Designing an antibody against a Citrobacter DUF1883 protein

How can an antibody grip a surface that mixes tyrosine rings, glycines with no side chain to hold, and charged arginine? That is the problem posed by this site on a DUF1883 domain-containing protein from Citrobacter.

Target sequence, possibly a single domain: MSHIHSREHMDDGNVVTVQCSHQINVLLMDDSNYSSYKRGGRCTYYGGFYERFPANIAVPHSGFWNVVLALPAGHRANIRYSINVI

Starting antibody Fv: VH: QVQLQESGPGLVKPSETLSVTCTVSGGSSFLRISLLGWIRQPPGKGLEWIGSIDNFGRAFYNPSLKSRVTISVDTSKNQFSLKLSSVTAADTAVYYCARHEAPSPGIIEFGGGEYFDHWGQGTLVTVSS VL: DIQMTQSPSTLSASVGDSVTITCRASQSISNYLAWYQQKPGKAPKLLIYKASSLESGVPSRFSGSGSGTEFTLTISSLQPDDFATYYCQQYYSSTSTFGQGTKLEIK

All structures and binding outcomes here are computed, and experiments would be needed to confirm them. H: and L: mark the antibody's heavy and light chains, and unprefixed residues belong to the target. Numbering runs sequentially along each chain. The starting design is the current lead until a variant improves on it.

Problem: What does H:I108V, in CDR-H3, do?

Solution: Predicted affinity is about the same, so the lead stays. Valine, though smaller, keeps isoleucine's packing and backbone hydrogen bonding with Tyr45.

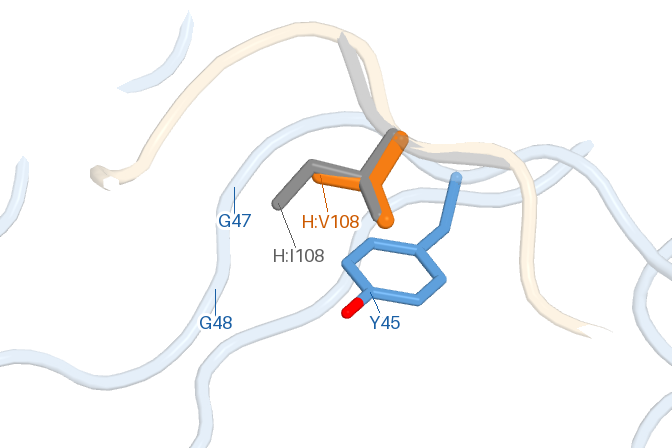
H:I108V beside Tyr45, Gly47 and Gly48, with the old side chain gray, the new one orange and target residues blue. Only one of the repeated predictions is pictured each time, with dashes for its possible hydrogen bonds; the description keeps to bonds found in a majority of the models.

Problem: How does H:R58L/L:Y92S, in CDR-H2 and CDR-L3, fare?

Solution: The calculation disfavors it. In the lead, H:Arg58 hydrogen-bonds to the Tyr37 backbone, and the L:Tyr92 backbone to Arg42. Leucine's side chain cannot hydrogen-bond, a possible cost, but the variant has no reliable structure to check.

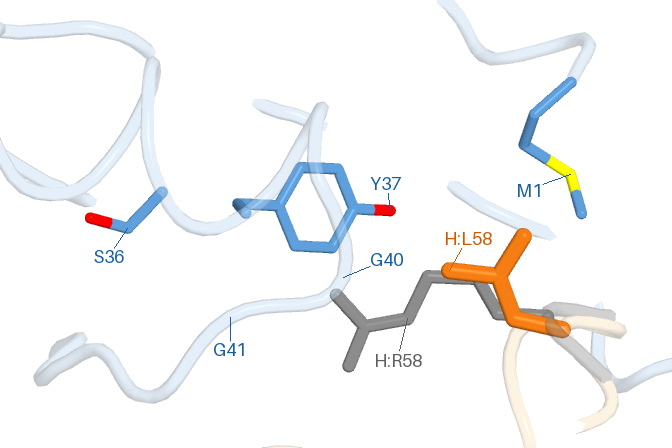
H:R58L near Met1, Tyr37 and Gly40.

Problem: What about H:G106Y/L:Y32D, in CDR-H3 and CDR-L1?

Solution: Predicted affinity is far lower. H:Gly106 pairs its backbone with Gly47, and L:Tyr32 rests against Arg42. Either mutation might disturb those contacts, though the new binding geometry is uncertain.

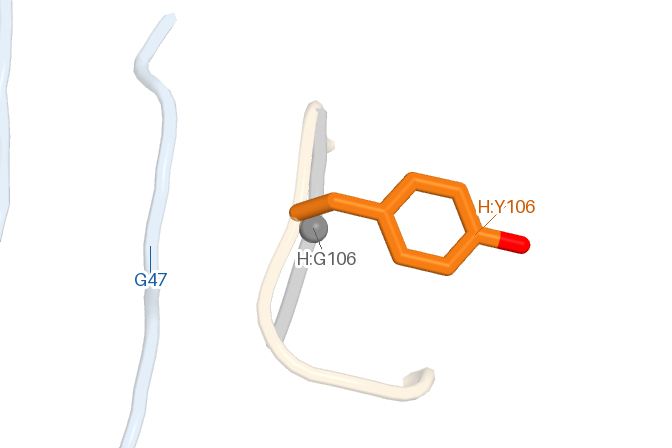
H:G106Y beside Gly47.

Problem: What follows from H:P105I/H:I108V, both in CDR-H3?

Solution: Predicted affinity is much higher, and this becomes the current lead. Proline touches Gly47 and Tyr50, whereas H:Ile105 also reaches Gly48 and Phe49. H:Val108 keeps its hold on Tyr45 and is neutral alone, which points to isoleucine's broader packing as the likely cause. Elsewhere, Arg42 gains a salt bridge with H:Glu114 and loses its bond to L:Tyr92.

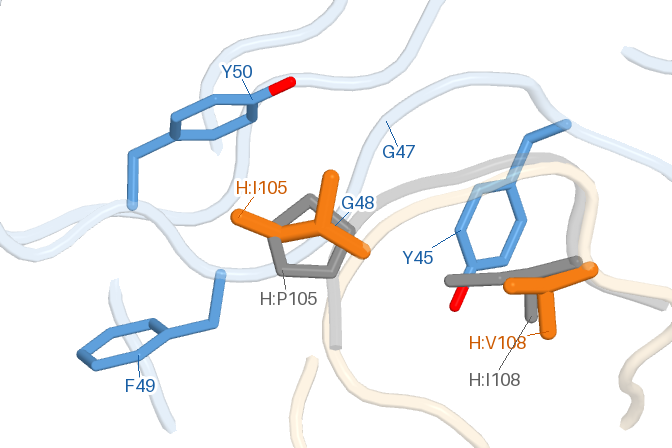
H:P105I/H:I108V with Tyr45 and Gly47 through Tyr50.

Problem: Does H:I107L, in the same loop, matter?

Solution: The calculation favors it, and it is carried forward. Isoleucine lies against Tyr46, while leucine contacts Thr44 as well. Branching farther from the backbone seems to let it span these neighbors on one face of the target strand.

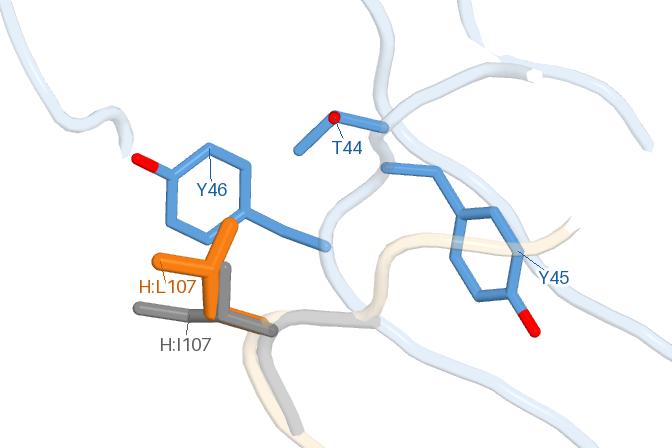
H:I107L with Thr44, Tyr45 and Tyr46.

Problem: How does H:R32A/H:G57F, in CDR-H1 and CDR-H2, compare?

Solution: By the model, it is far less likely to bind. Neither H:Arg32 nor its replacement holds a steady contact. H:Phe57 meets Pro72, which glycine does not, but H:Asn55 loses Pro72 and H:Phe60 loses Gly40. The added ring may displace its own loop, although the arginine could matter indirectly.

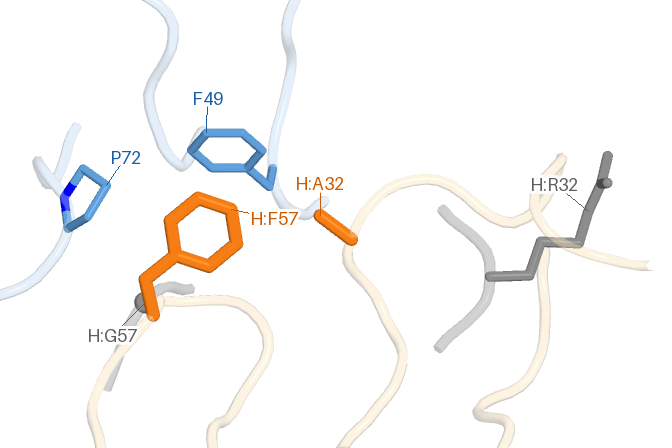
H:R32A/H:G57F near Phe49 and Pro72, with the old binder overlaid on the new pose.

Problem: What happens with H:D54M/H:G106N/H:G113E, across CDR-H2 and CDR-H3?

Solution: It is strongly disfavored by the calculation. H:Asp54 only grazes Ala73, but the backbones of H:Gly106 and H:Gly113 bond to Gly47 and Arg42, respectively. Those bonds may need glycine's flexibility, though no dependable pose emerges to show it.

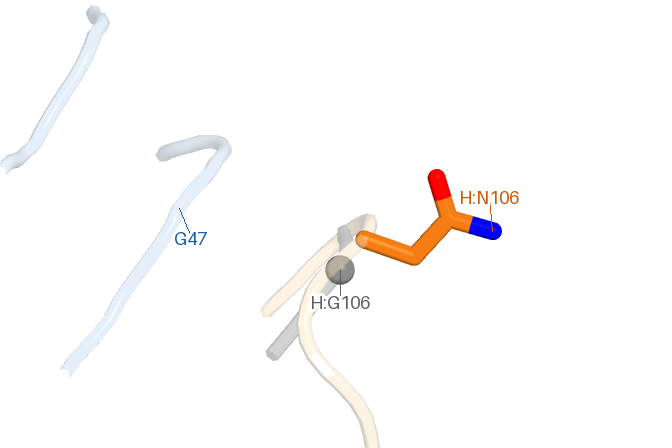
H:G106N beside Gly47.

Problem: And H:L107M/H:E109L, in CDR-H3?

Solution: Predicted affinity falls sharply. Methionine gives up leucine's packing on Thr44 and Tyr46, while H:Leu109 loses glutamate's contact with Arg42. Both new side chains merely brush the strand, so either could contribute.

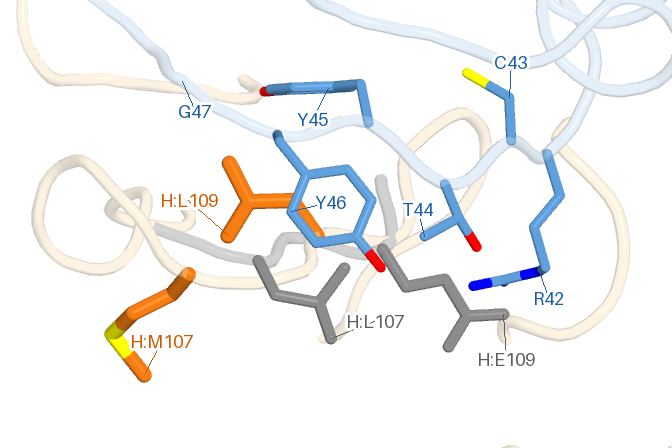
H:L107M/H:E109L along Arg42 through Gly47.

Problem: What does H:I105G/H:V108P do in that loop?

Solution: Binding becomes far less likely, by the model. Glycine removes the side chain covering Gly47 through Tyr50, and proline lacks the amide hydrogen that backbone pairing with Tyr45 may require. Both explanations are tentative, since the complex cannot be placed reliably.

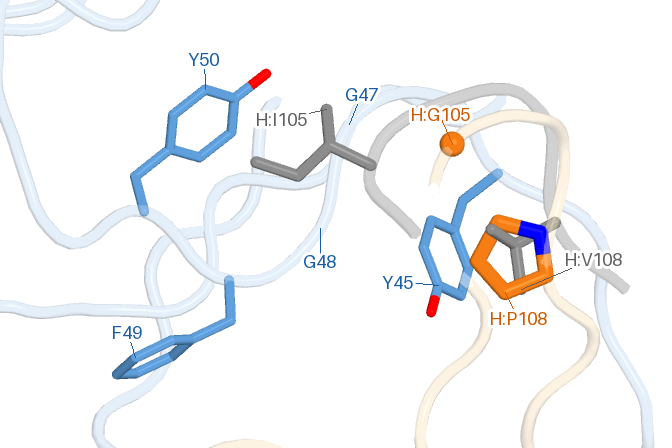
H:I105G/H:V108P with Tyr45 and Gly47 through Tyr50.

Problem: How does L:Y32E, in CDR-L1, fare?

Solution: Predicted affinity is lower. Glutamate replaces tyrosine's packing on Arg42 with a salt bridge, and H:Glu109 also forms one. However, Arg42 loses hydrogen bonds to the H:Gly113 and L:Tyr91 backbones. Charge pairing apparently fails to repay the lost ring and bonds.

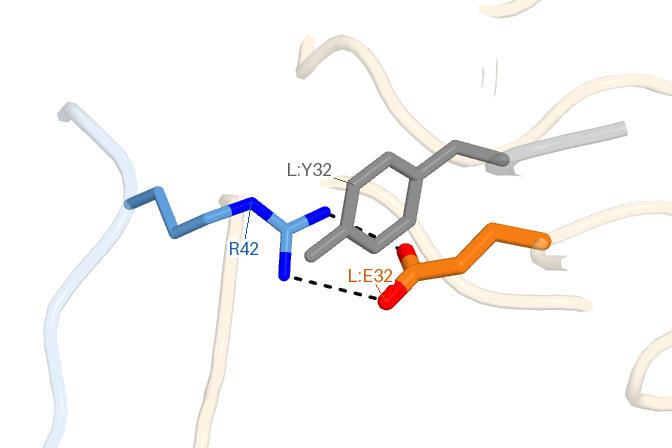
L:Y32E beside Arg42.

Problem: What about H:F110W/L:Y32L, in CDR-H3 and CDR-L1?

Solution: The calculation disfavors the pair. Tryptophan keeps the backbone bond to Cys43 and adds packing on Tyr45, but leucine scarcely reaches Arg42. Losing tyrosine's flat ring may again be costly, though tryptophan is not tested alone.

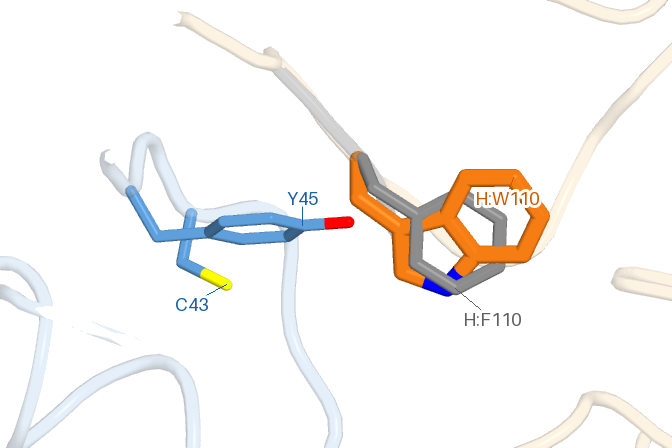
H:F110W with Cys43 and Tyr45.

Problem: What does H:N55F, in CDR-H2, change?

Solution: Predicted affinity hardly moves, and the lead stands. Phenylalanine retains contact with Pro72 and Ala73, and trades a hydrogen bond with Asn25 for packing on Asn25 and Phe49. Neighboring H:Phe56 loses Tyr45, perhaps cancelling any gain.

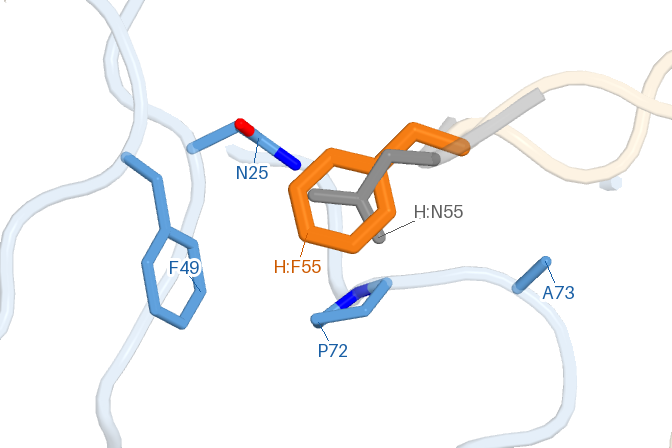
H:N55F among Asn25, Phe49, Pro72 and Ala73.

Problem: How does H:F60Y/H:G112L, in CDR-H2 and CDR-H3, compare?

Solution: It is much less likely to bind, by the model. Leucine presses against Gly40 and Gly41, which glycine only skims, while H:Tyr60 largely loses phenylalanine's contact with Gly40. H:Gly113 loses its Arg42 bond and H:Phe56 loses Tyr45, suggesting that added bulk shifts both loops.

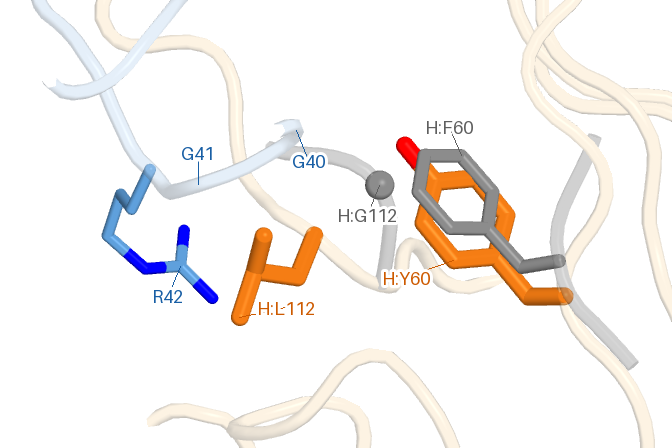
H:F60Y/H:G112L near Gly40, Gly41 and Arg42.

Problem: What follows from H:F60H/H:S104P/L:S94N, in CDR-H2, CDR-H3 and CDR-L3?

Solution: Predicted affinity is higher, making this the current lead. Histidine keeps phenylalanine's packing on Gly40 and adds a hydrogen bond to its backbone. L:Asn94 also bonds there, where serine hardly reaches, and H:Arg58 gains a bond to Gly41. H:Pro104, like serine, only grazes Gly47. Satisfying the target loop's polar backbone plausibly helps, but no single mutation can be credited.

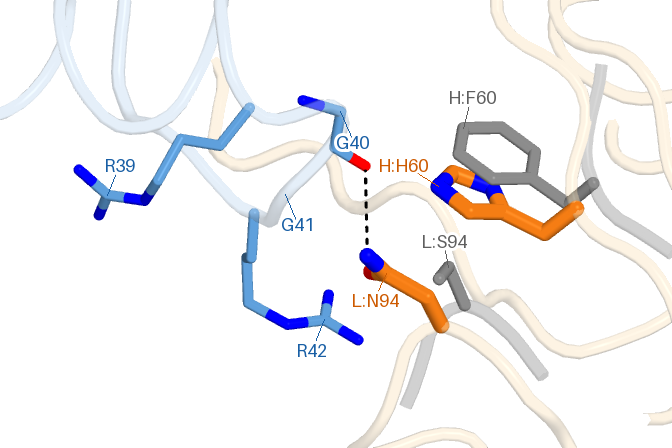
H:F60H/L:S94N beside Arg39 through Arg42.

Problem: What happens with H:G112L/L:Y92N, in CDR-H3 and CDR-L3?

Solution: This variant is disfavored by the calculation. Leucine settles on Gly40, while H:His60 loses its hold there and H:Arg58 its bond to Gly41. L:Asn92, like tyrosine, has little contact with Arg42. Crowding would fit both variants containing H:Leu112, though neither isolates it.

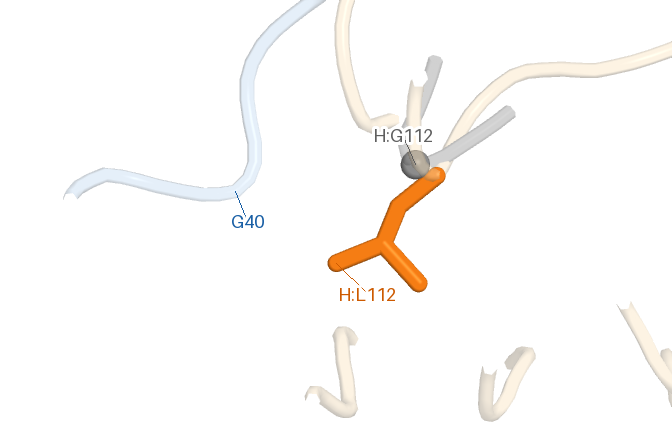
H:G112L beside Gly40.

Problem: Does H:L31T, in CDR-H1, matter?

Solution: The calculation shows no clear preference, so leucine stays. Threonine keeps the contact with Phe49 but loses Pro72, suggesting that the latter contributes little here.

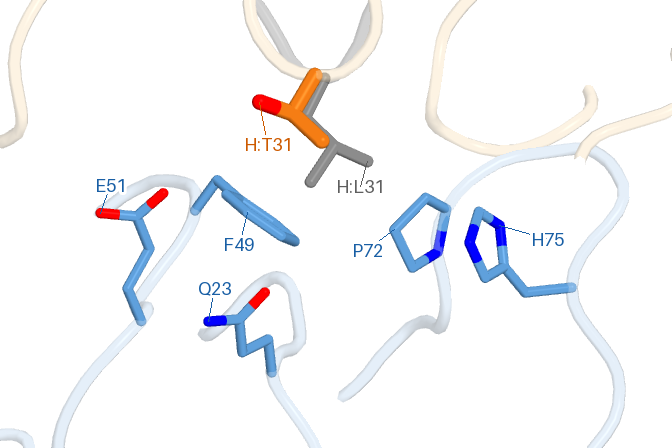
H:L31T near Phe49, Pro72 and His75.

Problem: How does H:E109W, in CDR-H3, fare?

Solution: Predicted affinity is much lower. Tryptophan lies against Thr44 instead of Arg42, which also loses its H:Gly113 hydrogen bond and H:Glu114 salt bridge. Glutamate probably helps organize the residues around this arginine.

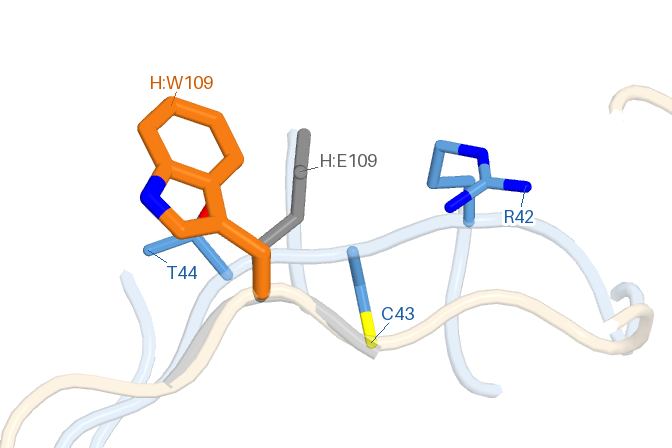
H:E109W with Arg42, Cys43 and Thr44.

The best design overall carries H:F60H/H:S104P/H:P105I/H:I107L/H:I108V/L:S94N. Its predicted affinity is far higher than the starting design's, and its interface is modelled with confidence.

Final sequence: VH: QVQLQESGPGLVKPSETLSVTCTVSGGSSFLRISLLGWIRQPPGKGLEWIGSIDNFGRAHYNPSLKSRVTISVDTSKNQFSLKLSSVTAADTAVYYCARHEAPPIGLVEFGGGEYFDHWGQGTLVTVSS VL: DIQMTQSPSTLSASVGDSVTITCRASQSISNYLAWYQQKPGKAPKLLIYKASSLESGVPSRFSGSGSGTEFTLTISSLQPDDFATYYCQQYYSNTSTFGQGTKLEIK

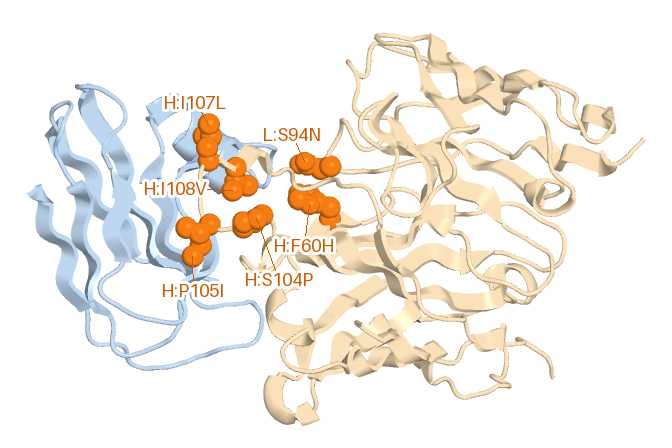
The final complex, with the target pale blue, the binder pale orange and mutated side chains as orange spheres.

The predictions favor a binder that pairs its backbone with the target's Gly47, Tyr45 and Cys43 through H:Gly106, H:Val108 and H:Phe110. Along that stretch they prefer branched hydrophobic side chains: H:Ile105, H:Leu107, and either H:Val108 or H:Ile108. Aromatic H:Phe56 covers the patch around Leu27 and Tyr37. Arg42 appears best served by the ring of L:Tyr32, acidic H:Glu109 and H:Glu114, and backbone hydrogen bonds, while Gly40 and Gly41 suit the polar set of H:Arg58, H:His60 and L:Asn94.

The calculations argue against replacing H:Glu109 with a hydrophobic residue or L:Tyr32 with an acid. Less certainly, because the mutations come in combinations, they discourage H:Pro108 and added bulk at H:Gly57, H:Gly106, H:Gly112 or H:Gly113.